This nanobody is a starting point for binding a DUF86 domain-containing protein from *Thermogladius*. The sequences are below, and residues are numbered sequentially along each chain.

Target sequence: MSSLSLEDMLTSLKKLVDDFEEIIDFAKGIRYASDRKLIKGFIQRLSNALDKTSWLLEEYGKATTGDPLMLKYIQTYHAYLTMVTIPYLKDLLYEALFELEKKGFREECDDLRVLRDRISLFLKASVEV

Starting nanobody: QVQLQESGGGLVQPGGSLRLSCAASGSSVPLNTMGWYRQDPGKGRELVALISLSGNPQYAGSVKGRFTISRDNAKNTVYLEMSSLKPEDTAVYYCNALLVRNYDDYTHFWGQGTQVTVSS

Predicted starting complex, target first:
């Protein structure tokens, strides 16, 4: 049984998409980073967004009834997040890891690999219906 | 507040088994995603396994087939059954849990860790 109203779910999905758009912009530049603080800041922002993603996808799986128009918007944001936004971010992480390993950011790359693995497990789970 | 307490670590021979437990206290509701991470001295932290509130487990490739994660939502407890242990599994194992109340109110909790050592 969902603990989140359709209105709160839609609002939360919109916020999450906005957060990921900012994270994607950050990710495009992270491979050029020379400051560990920038890389650690990116890691923290991505980790927070993935936590919220985990929560919202479980709530989305519980949604069963309500206003048809609101459900349509929720499904649209969910599809955009899971089929476009998050997969694109995974590709950007791959590029970033390739470059940052060369620069010797070993600890940061280990953390980024954890996040990449979370994304991969996460995408597999949402496909395995 | 929410506190995570790991137990079950120790010294074991290669091929041996261990069962880790992590009990959460201080929450009146089940926690969201729970999981296990590990960190070897001199190496980075590695995801081991995650389990969703609904009980769907996920594993890192290095432990798939050897480790089993499970949870008891009534006890707010997550378990990691480790078998066929290798020296490479030697690490401090950290329990992790997420509690989300809404988009702007969420907390990520960590245990203090339990040492697992695989050595002959």
């Amino acid at each position: 049984m969902s603990s989140l109203s359709l209105e709160d779910m839609l609002t939360s999905l919109k916020k999450l998409v906005d957060d990921f758009e900012e994270i994607i912009d950050f990710a495009k530049g992270i491979r050029y980073a020379s400051d560990r603080k920038l890389i650690k800041g990116f890691i923290q922002r991505l980790s927070n967004a993935l936590d919220k993603t985990s929560w919202l996808l479980e709530e989305y799986g519980k949604a069963t009834t309500g206003d048809p128009l609101m459900l349509k918007y929720i499904q649209t944001y969910h599809a955009y997040l899971t089929m476009v936004t998050i997969p694109y971010l995974k590709d950007l992480l791959y590029e970033a890891l390739f470059e940052l390993e060369k620069k010797g950011f070993r600890e940061e790359c280990d953390d980024l690999r954890v996040l990449r693995d979370r994304i991969s497990l996460f995408l597999k789970a949402s496909v395995e219906v | 507040q929410v506190q995570l307490q790991e137990s079950g670590g120790g010294l074991v021979q290669p091929g041996g088994s261990l069962r880790l437990s992590c009990a959460a206290s201080g929450s009146s509701v089940p926690l969201n995603t729970m999981g296990w991470y590990r960190q070897d001295p001199g190496k980075g932290r590695e995801l081991v396994a995650l389990i969703s509130l609904s009980g769907n487990p996920q594993y890192a490739g290095s432990v798939k087939g050897r480790f089993t994660i499970s949870r008891d939502n009534a006890k707010n407890t997550v378990y990691l059954e480790m078998s066929s242990l290798k020296p490479e599994d030697t690490a401090v194992y950290y329990c992790n849990a997420l509690l989300v109340r809404n988009y702007d109110d969420y907390t990520h909790f960590w245990g203090q860790g339990t040492q697992v050592t695989v050595s002959s």

The nanobody lies across helices of the target. Its third loop (CDR3) does most of the work. There, Y103 packs among the target's S12, K15, L16, K52, W55 and L56, and its side chain hydrogen-bonds to D19 and to the backbone of K15 and L16. Beside it, D104 forms a salt bridge with the target's K15, V100 packs against W55, and Y106 and H108 reach N48, K52 and D51. The second loop (CDR2) touches E58 and L121, while framework residues Y37 and L47 rest on V114 and R118.

Everything said here about structure and binding is a computed estimate, not a laboratory measurement.

## Candidate 1: L53H and N102M

Is the L53H, N102M variant predicted to strengthen or weaken binding to the target? In the starting design, which is the first current lead, L53 in CDR2 hydrogen-bonds to the target's E58 through its backbone. N102 in CDR3 only grazes W55.

Result: Predicted to weaken it, by a wide margin. The model finds no reliable placement for this candidate, so there are no new contacts to read, and the old ones don't explain the drop. The current lead stays.

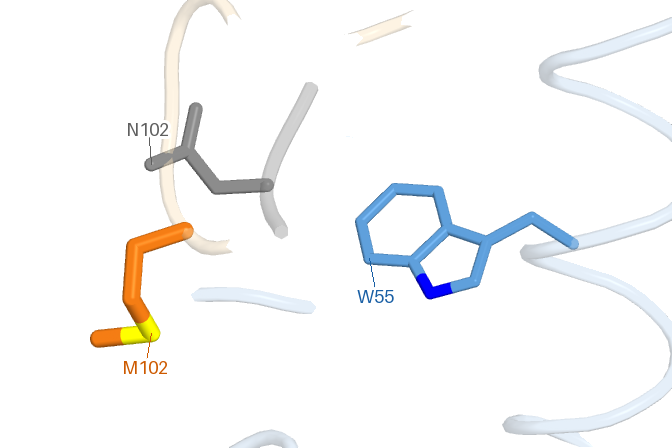
Close-up of N102M near the target's W55, with the variant laid onto the earlier design's pose; the old side chain is gray, the new one orange and the target blue. In every panel, a dashed line is a polar contact in that particular model; the description keeps to bonds found in a majority of the models.

## Candidate 2: S54I, Y59R and Y103D

If we make S54I, Y59R and Y103D, do we lose affinity? In CDR2, S54 and Y59 lightly touch the target's E58 and L121. Y103 is the large CDR3 anchor described above.

Result: Yes, predicted affinity falls sharply. No trustworthy pose emerges. Aspartate is smaller than tyrosine and has no aromatic ring, so Y103D probably gives up much of the packing, though the three substitutions can't be separated. The lead is unchanged.

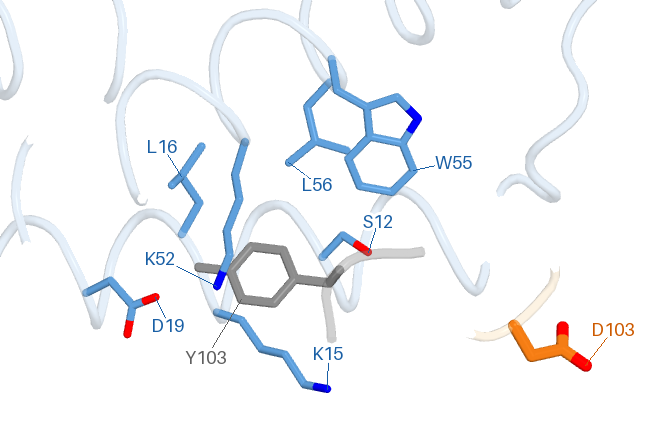
Close-up of Y103D near S12, K15, L16, D19, K52, W55 and L56 of the target, with the variant laid onto the earlier design's pose.

## Candidate 3: N32K, L50V and L53F

Should I expect N32K, L50V and L53F to leave binding to the target intact, or change it? N32 in CDR1 brushes the target's W55, L50 in CDR2 brushes R118, and L53 offers its backbone hydrogen bond to E58.

Result: Change it, for the worse, and the predicted loss is large. The model can't place this candidate with confidence, and the lost contacts are too modest to show why. The current lead holds.

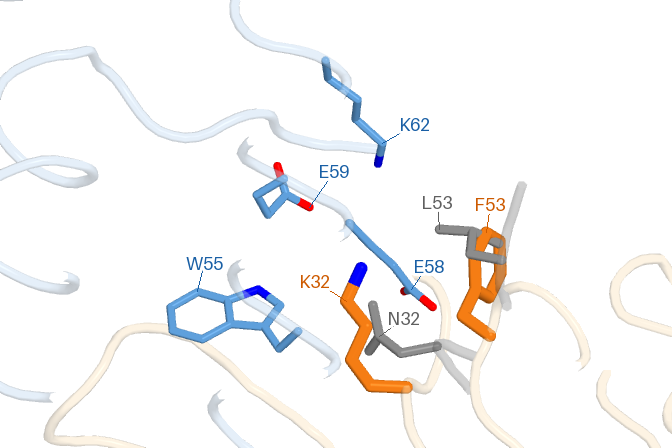
Close-up of N32K and L53F near W55, E58, E59 and K62 of the target.

## Candidate 4: Y103F and D104N

Is the Y103F, D104N variant predicted to strengthen or weaken binding to the target? Y103 packs and hydrogen-bonds as before, and D104 pairs with the target's K15.

Result: Predicted to weaken it, severely. The pose is again unreliable. Phenylalanine keeps the ring but lacks the hydroxyl, and asparagine lacks the negative charge, so both changes plausibly cost polar contacts. Their shares are unknown. The lead stays.

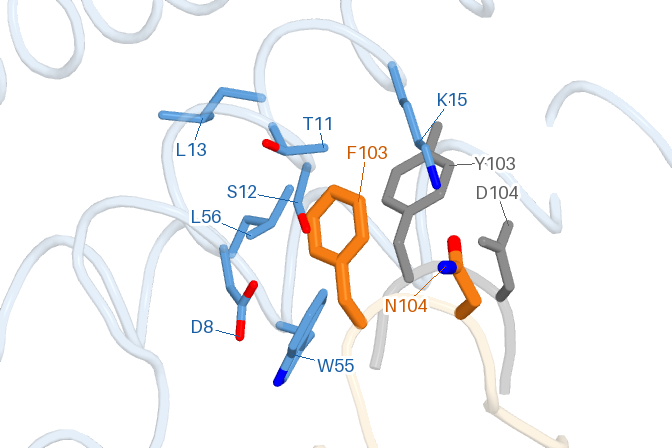
Close-up of Y103F and D104N near D8, T11, S12, L13, K15, W55 and L56 of the target, with the variant laid onto the earlier design's pose.

## Candidate 5: L53H and Y103L

If we make L53H and Y103L, do we lose affinity? L53 holds E58 by its backbone, and Y103 fills its place among the target's helices.

Result: Yes, predicted affinity falls a long way, with no dependable pose. Leucine is greasy but smaller than tyrosine, and its side chain can't hydrogen-bond, which may contribute. L53H could matter too. The lead is still the starting design.

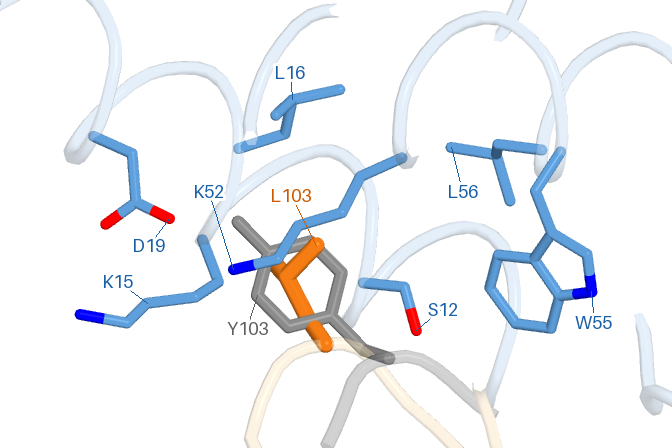
Close-up of Y103L near S12, K15, L16, D19, K52, W55 and L56 of the target.

## Candidate 6: Q58I and L98N

Should I expect Q58I and L98N to leave binding to the target intact, or change it? Q58 in CDR2 packs on the target's L121, and L98 in CDR3 packs on D51.

Result: Change it, for the better, in the model's estimate. I58 now packs on V114, D117, R118 and L121, while N98 hydrogen-bonds to D51 and still packs there. A greasy side chain probably suits the area around V114 and L121, but the two substitutions share the credit. Both carry forward in a new current lead.

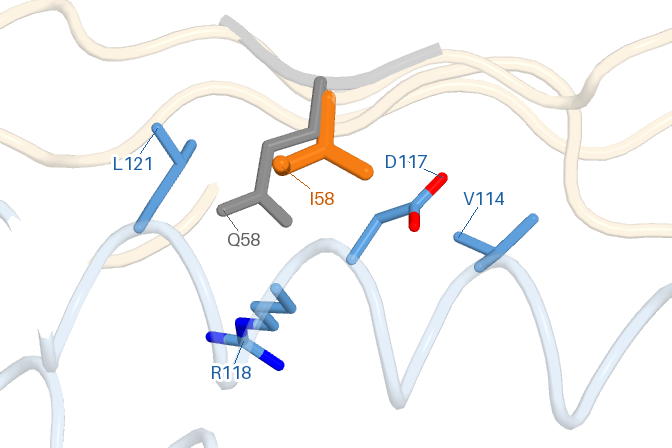
Close-up of Q58I near V114, D117, R118 and L121 of the target, with the old binder laid onto the new pose.

## Candidate 7: R101N and Y103L

Is the R101N, Y103L variant predicted to strengthen or weaken binding to the target? In the current lead, R101 makes slight contact with the target's W55. Y103 packs on S12, K15, L16 and K52, with side-chain hydrogen bonds as before and a backbone one to K52.

Result: Predicted to weaken it, by a large amount. The nanobody shifts, L103 packs only on K52, and N101 has no lasting contact. The smaller, nonpolar leucine likely explains part of the lost network. The lead is kept.

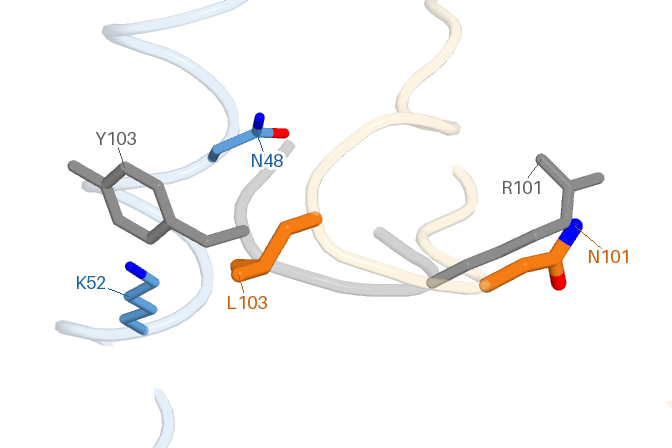
Close-up of Y103L and R101N near N48 and K52 of the target, with the old binder laid onto the new pose.

## Candidate 8: N56I and N98H

If we make N56I and N98H, do we lose affinity? N56 in CDR2 just reaches the target's L121, and N98 hydrogen-bonds to and packs on D51.

Result: No, we gain it, according to the prediction. I56 packs on K124, A125 and E128, and H98 hydrogen-bonds to D51 and R118. The pose also moves, letting Y37 pack on V114 and hydrogen-bond to D117. Isoleucine's greasy surface may help at the new patch, but the pair was changed together. Both substitutions join the current lead.

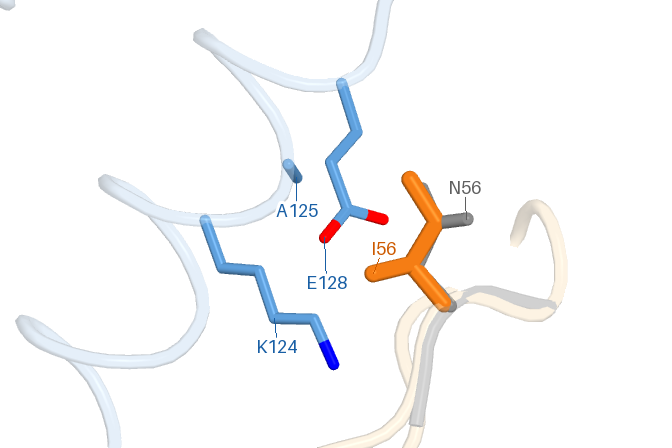
Close-up of N56I near K124, A125 and E128 of the target, with the old binder laid onto the new pose.

## Candidate 9: N102D and D104Y

Should I expect N102D and D104Y to leave binding to the target intact, or change it? N102 now packs on the target's W55, while D104 has no stable partner in this lead.

Result: Change it, for the worse, with a large predicted drop. No convincing pose is found. Together the substitutions move a negative charge from 104 to 102, but the contacts don't show whether that is the cause. The lead remains.

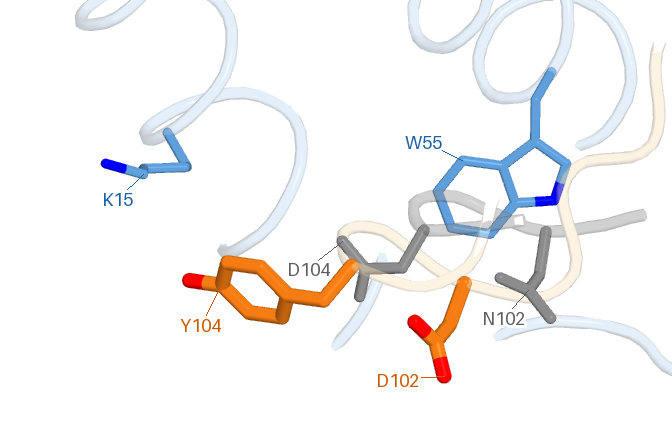
Close-up of N102D and D104Y near K15 and W55 of the target.

## Candidate 10: V29T, H98L and Y106S

Is the V29T, H98L, Y106S variant predicted to strengthen or weaken binding to the target? V29 in CDR1 touches nothing steadily. H98 hydrogen-bonds to the target's D51 and R118, and Y106 packs on N48, D51 and K52.

Result: Predicted to strengthen it. T29 still touches nothing and L98 makes only light contact, but S106 hydrogen-bonds to D51. Nearby, D104 forms a salt bridge with K52, and H108 bonds to D51. A small polar residue at 106 may suit this charged spot, though no single substitution is isolated. All three enter the current lead.

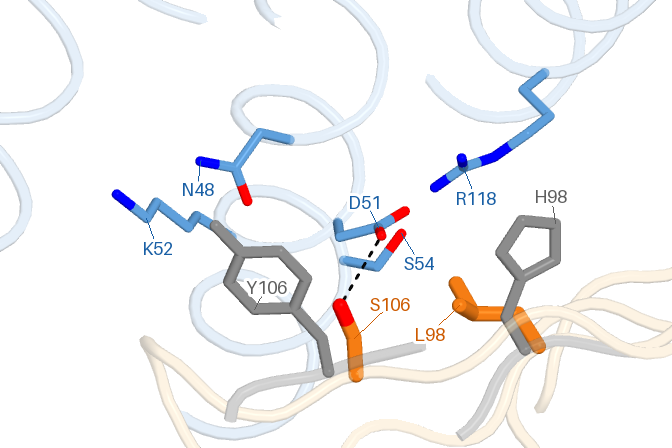
Close-up of Y106S and H98L near N48, D51, K52, S54 and R118 of the target.

## Candidate 11: L98F, R101Y and S106M

If we make L98F, R101Y and S106M, do we lose affinity? L98 lightly touches the target's D51, S54 and R118, R101 hydrogen-bonds to W55 through its backbone, and S106 bonds to D51.

Result: Yes, predicted affinity falls heavily. The pose shifts, F98 only skims D51, and Y101 loses its contact. M106 packs on D51 and K52 without the hydrogen bond, as expected of a nonpolar side chain. The lead doesn't change.

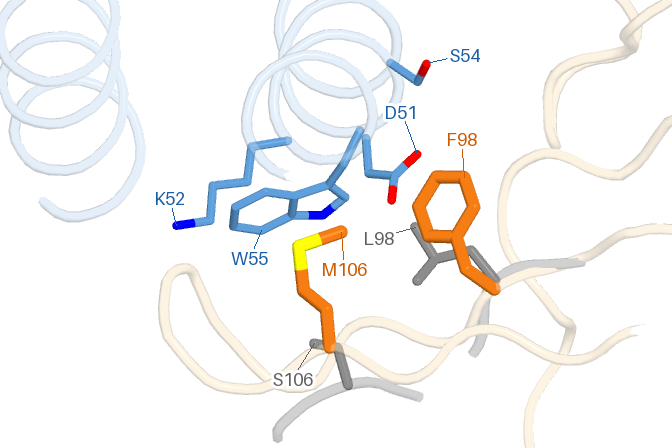
Close-up of S106M and L98F near D51, K52, S54 and W55 of the target, with the old binder laid onto the new pose.

## Candidate 12: T29S and I58Q

Should I expect T29S and I58Q to leave binding to the target intact, or change it? T29 has no steady contact, and I58 packs on the target's L121 and K124.

Result: Change it, for the worse, and by a lot in the prediction. Q58 keeps L121 but loses K124. T29S is a mild change at a residue that touches nothing before or after, so the loss of greasy surface at 58 is the likelier cause. The lead stands.

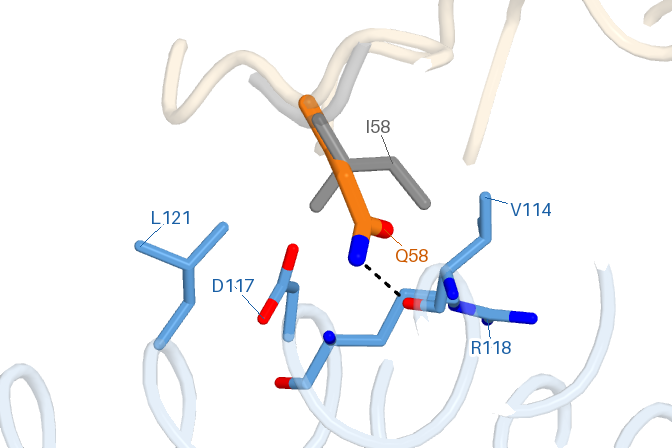
Close-up of I58Q near V114, D117, R118 and L121 of the target, with the old binder laid onto the new pose.

## Candidate 13: N32Y and D104W

Is the N32Y, D104W variant predicted to strengthen or weaken binding to the target? N32 lightly meets the target's S54 and E58, and D104 holds its salt bridge with K52.

Result: Predicted to weaken it, greatly. Y32 does gain packing on W55 and a hydrogen bond to E59, and W104 packs on T11 and K15. But tryptophan has no charge to pair with K52, and the shifted pose drops Y37's contacts with V114 and D117. The lead is retained.

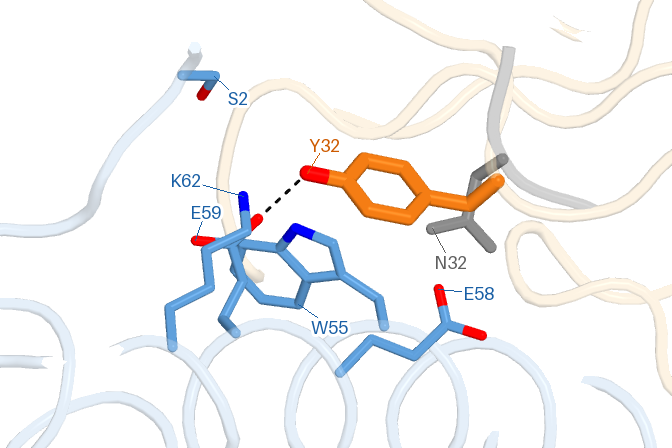
Close-up of N32Y near S2, W55, E58, E59 and K62 of the target, with the old binder laid onto the new pose.

## Candidate 14: L31P and T33E

If we make L31P and T33E, do we lose affinity? Both sit in CDR1. L31 has no steady contact, while T33 packs on the target's L121.

Result: Yes, affinity is predicted to fall, though less drastically than for candidate 13. E33 keeps L121 and adds a salt bridge with R118 and a hydrogen bond to S54, yet Y37 loses its bond to D117. The contacts don't settle why the balance is negative. The lead stays put.

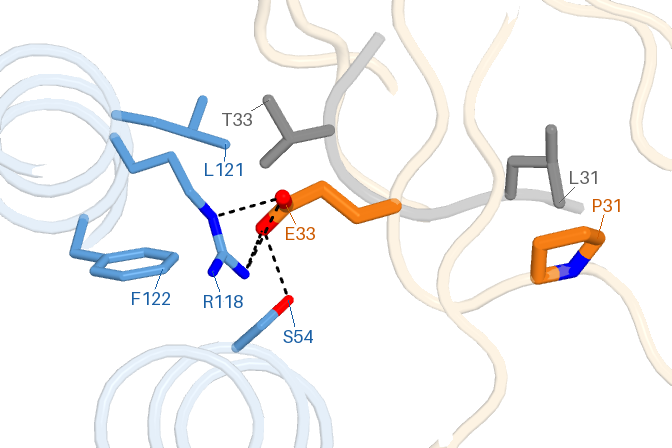
Close-up of T33E and L31P near S54, R118, L121 and F122 of the target.

## Candidate 15: I58H and S106Y

Should I expect I58H and S106Y to leave binding to the target intact, or change it? I58 packs on the target's L121 and K124, and S106 hydrogen-bonds to D51.

Result: Change it, for the worse, with a large predicted loss. H58 retains only L121, and Y106 packs on K52 without the bond to D51. Histidine is more polar than isoleucine, which may suit this patch less well, but S106Y is confounded with it. The lead is untouched.

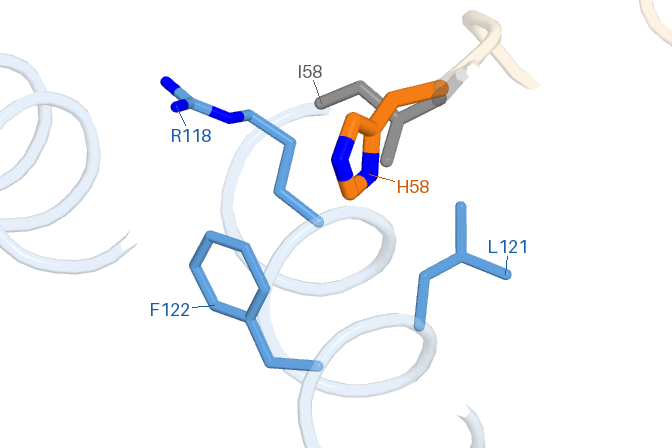
Close-up of I58H near R118, L121 and F122 of the target, with the old binder laid onto the new pose.

## Candidate 16: L53M, I58V and S106Y

Is the L53M, I58V, S106Y variant predicted to strengthen or weaken binding to the target? L53 packs on the target's E58, and I58 and S106 act as in the previous question.

Result: Predicted to weaken it, again by a wide margin. M53 scarcely meets E58, V58 switches to V114 and D117, and Y106 packs on K52 alone. Valine is greasy but smaller than isoleucine, so size may matter at 58. The three effects can't be told apart.

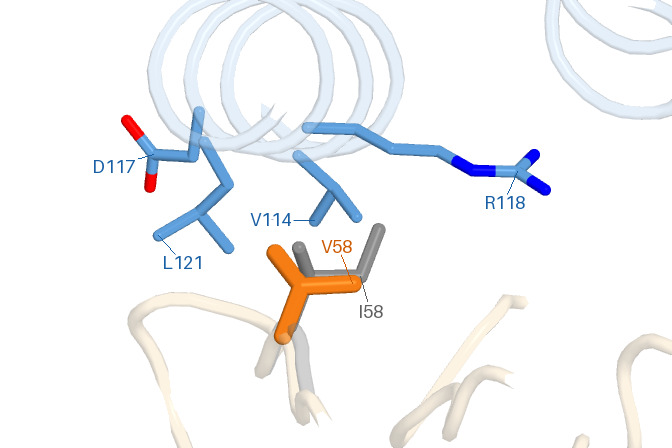
Close-up of I58V near V114, D117, R118 and L121 of the target, with the old binder laid onto the new pose.

## Which design comes out ahead?

The overall best is candidate 10, predicted to bind far better than the starting design. It differs from the start by V29T, N56I, Q58I and Y106S; position 98 has returned to leucine.

Final nanobody: QVQLQESGGGLVQPGGSLRLSCAASGSSTPLNTMGWYRQDPGKGRELVALISLSGIPIYAGSVKGRFTISRDNAKNTVYLEMSSLKPEDTAVYYCNALLVRNYDDSTHFWGQGTQVTVSS

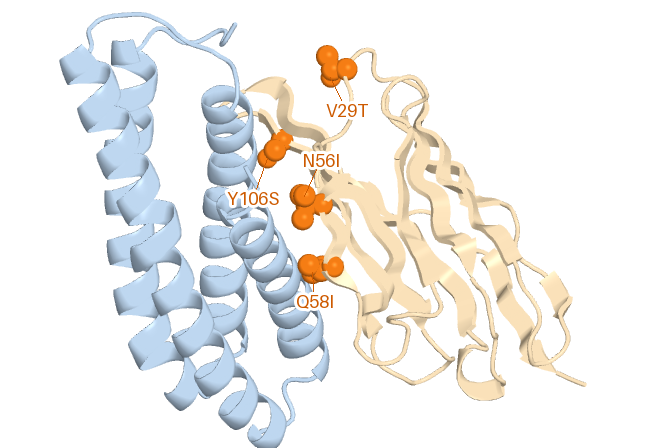
The whole final complex, with the target in pale blue, the binder in pale orange and the side chains that differ from the start as orange spheres.

## What does this target want from a binder?

The predictions favor a large aromatic residue with a hydroxyl at 103, set among S12, K52, W55 and L56 of the target. Phenylalanine, leucine and aspartate there all appear in much weaker candidates, though always beside another substitution. At 104 they favor a negative charge facing the target's lysines, K15 at first and K52 in the final design; asparagine, tyrosine and tryptophan all fare badly in combination.

In CDR2, they favor greasy, branched isoleucine at 56 and 58, near L121, K124 and A125. The case is firmer at 58, where glutamine, histidine and valine all accompany large losses. At 106, small, polar serine facing D51 looks better than tyrosine or methionine, again with partners changed. Position 98 is unsettled, since leucine, asparagine and histidine each appear in a lead.

What to avoid is trading away the 103 anchor or the charge at 104, or judging a substitution by its new contacts alone: Y32 and E33 both gain contacts in candidates predicted to bind less well.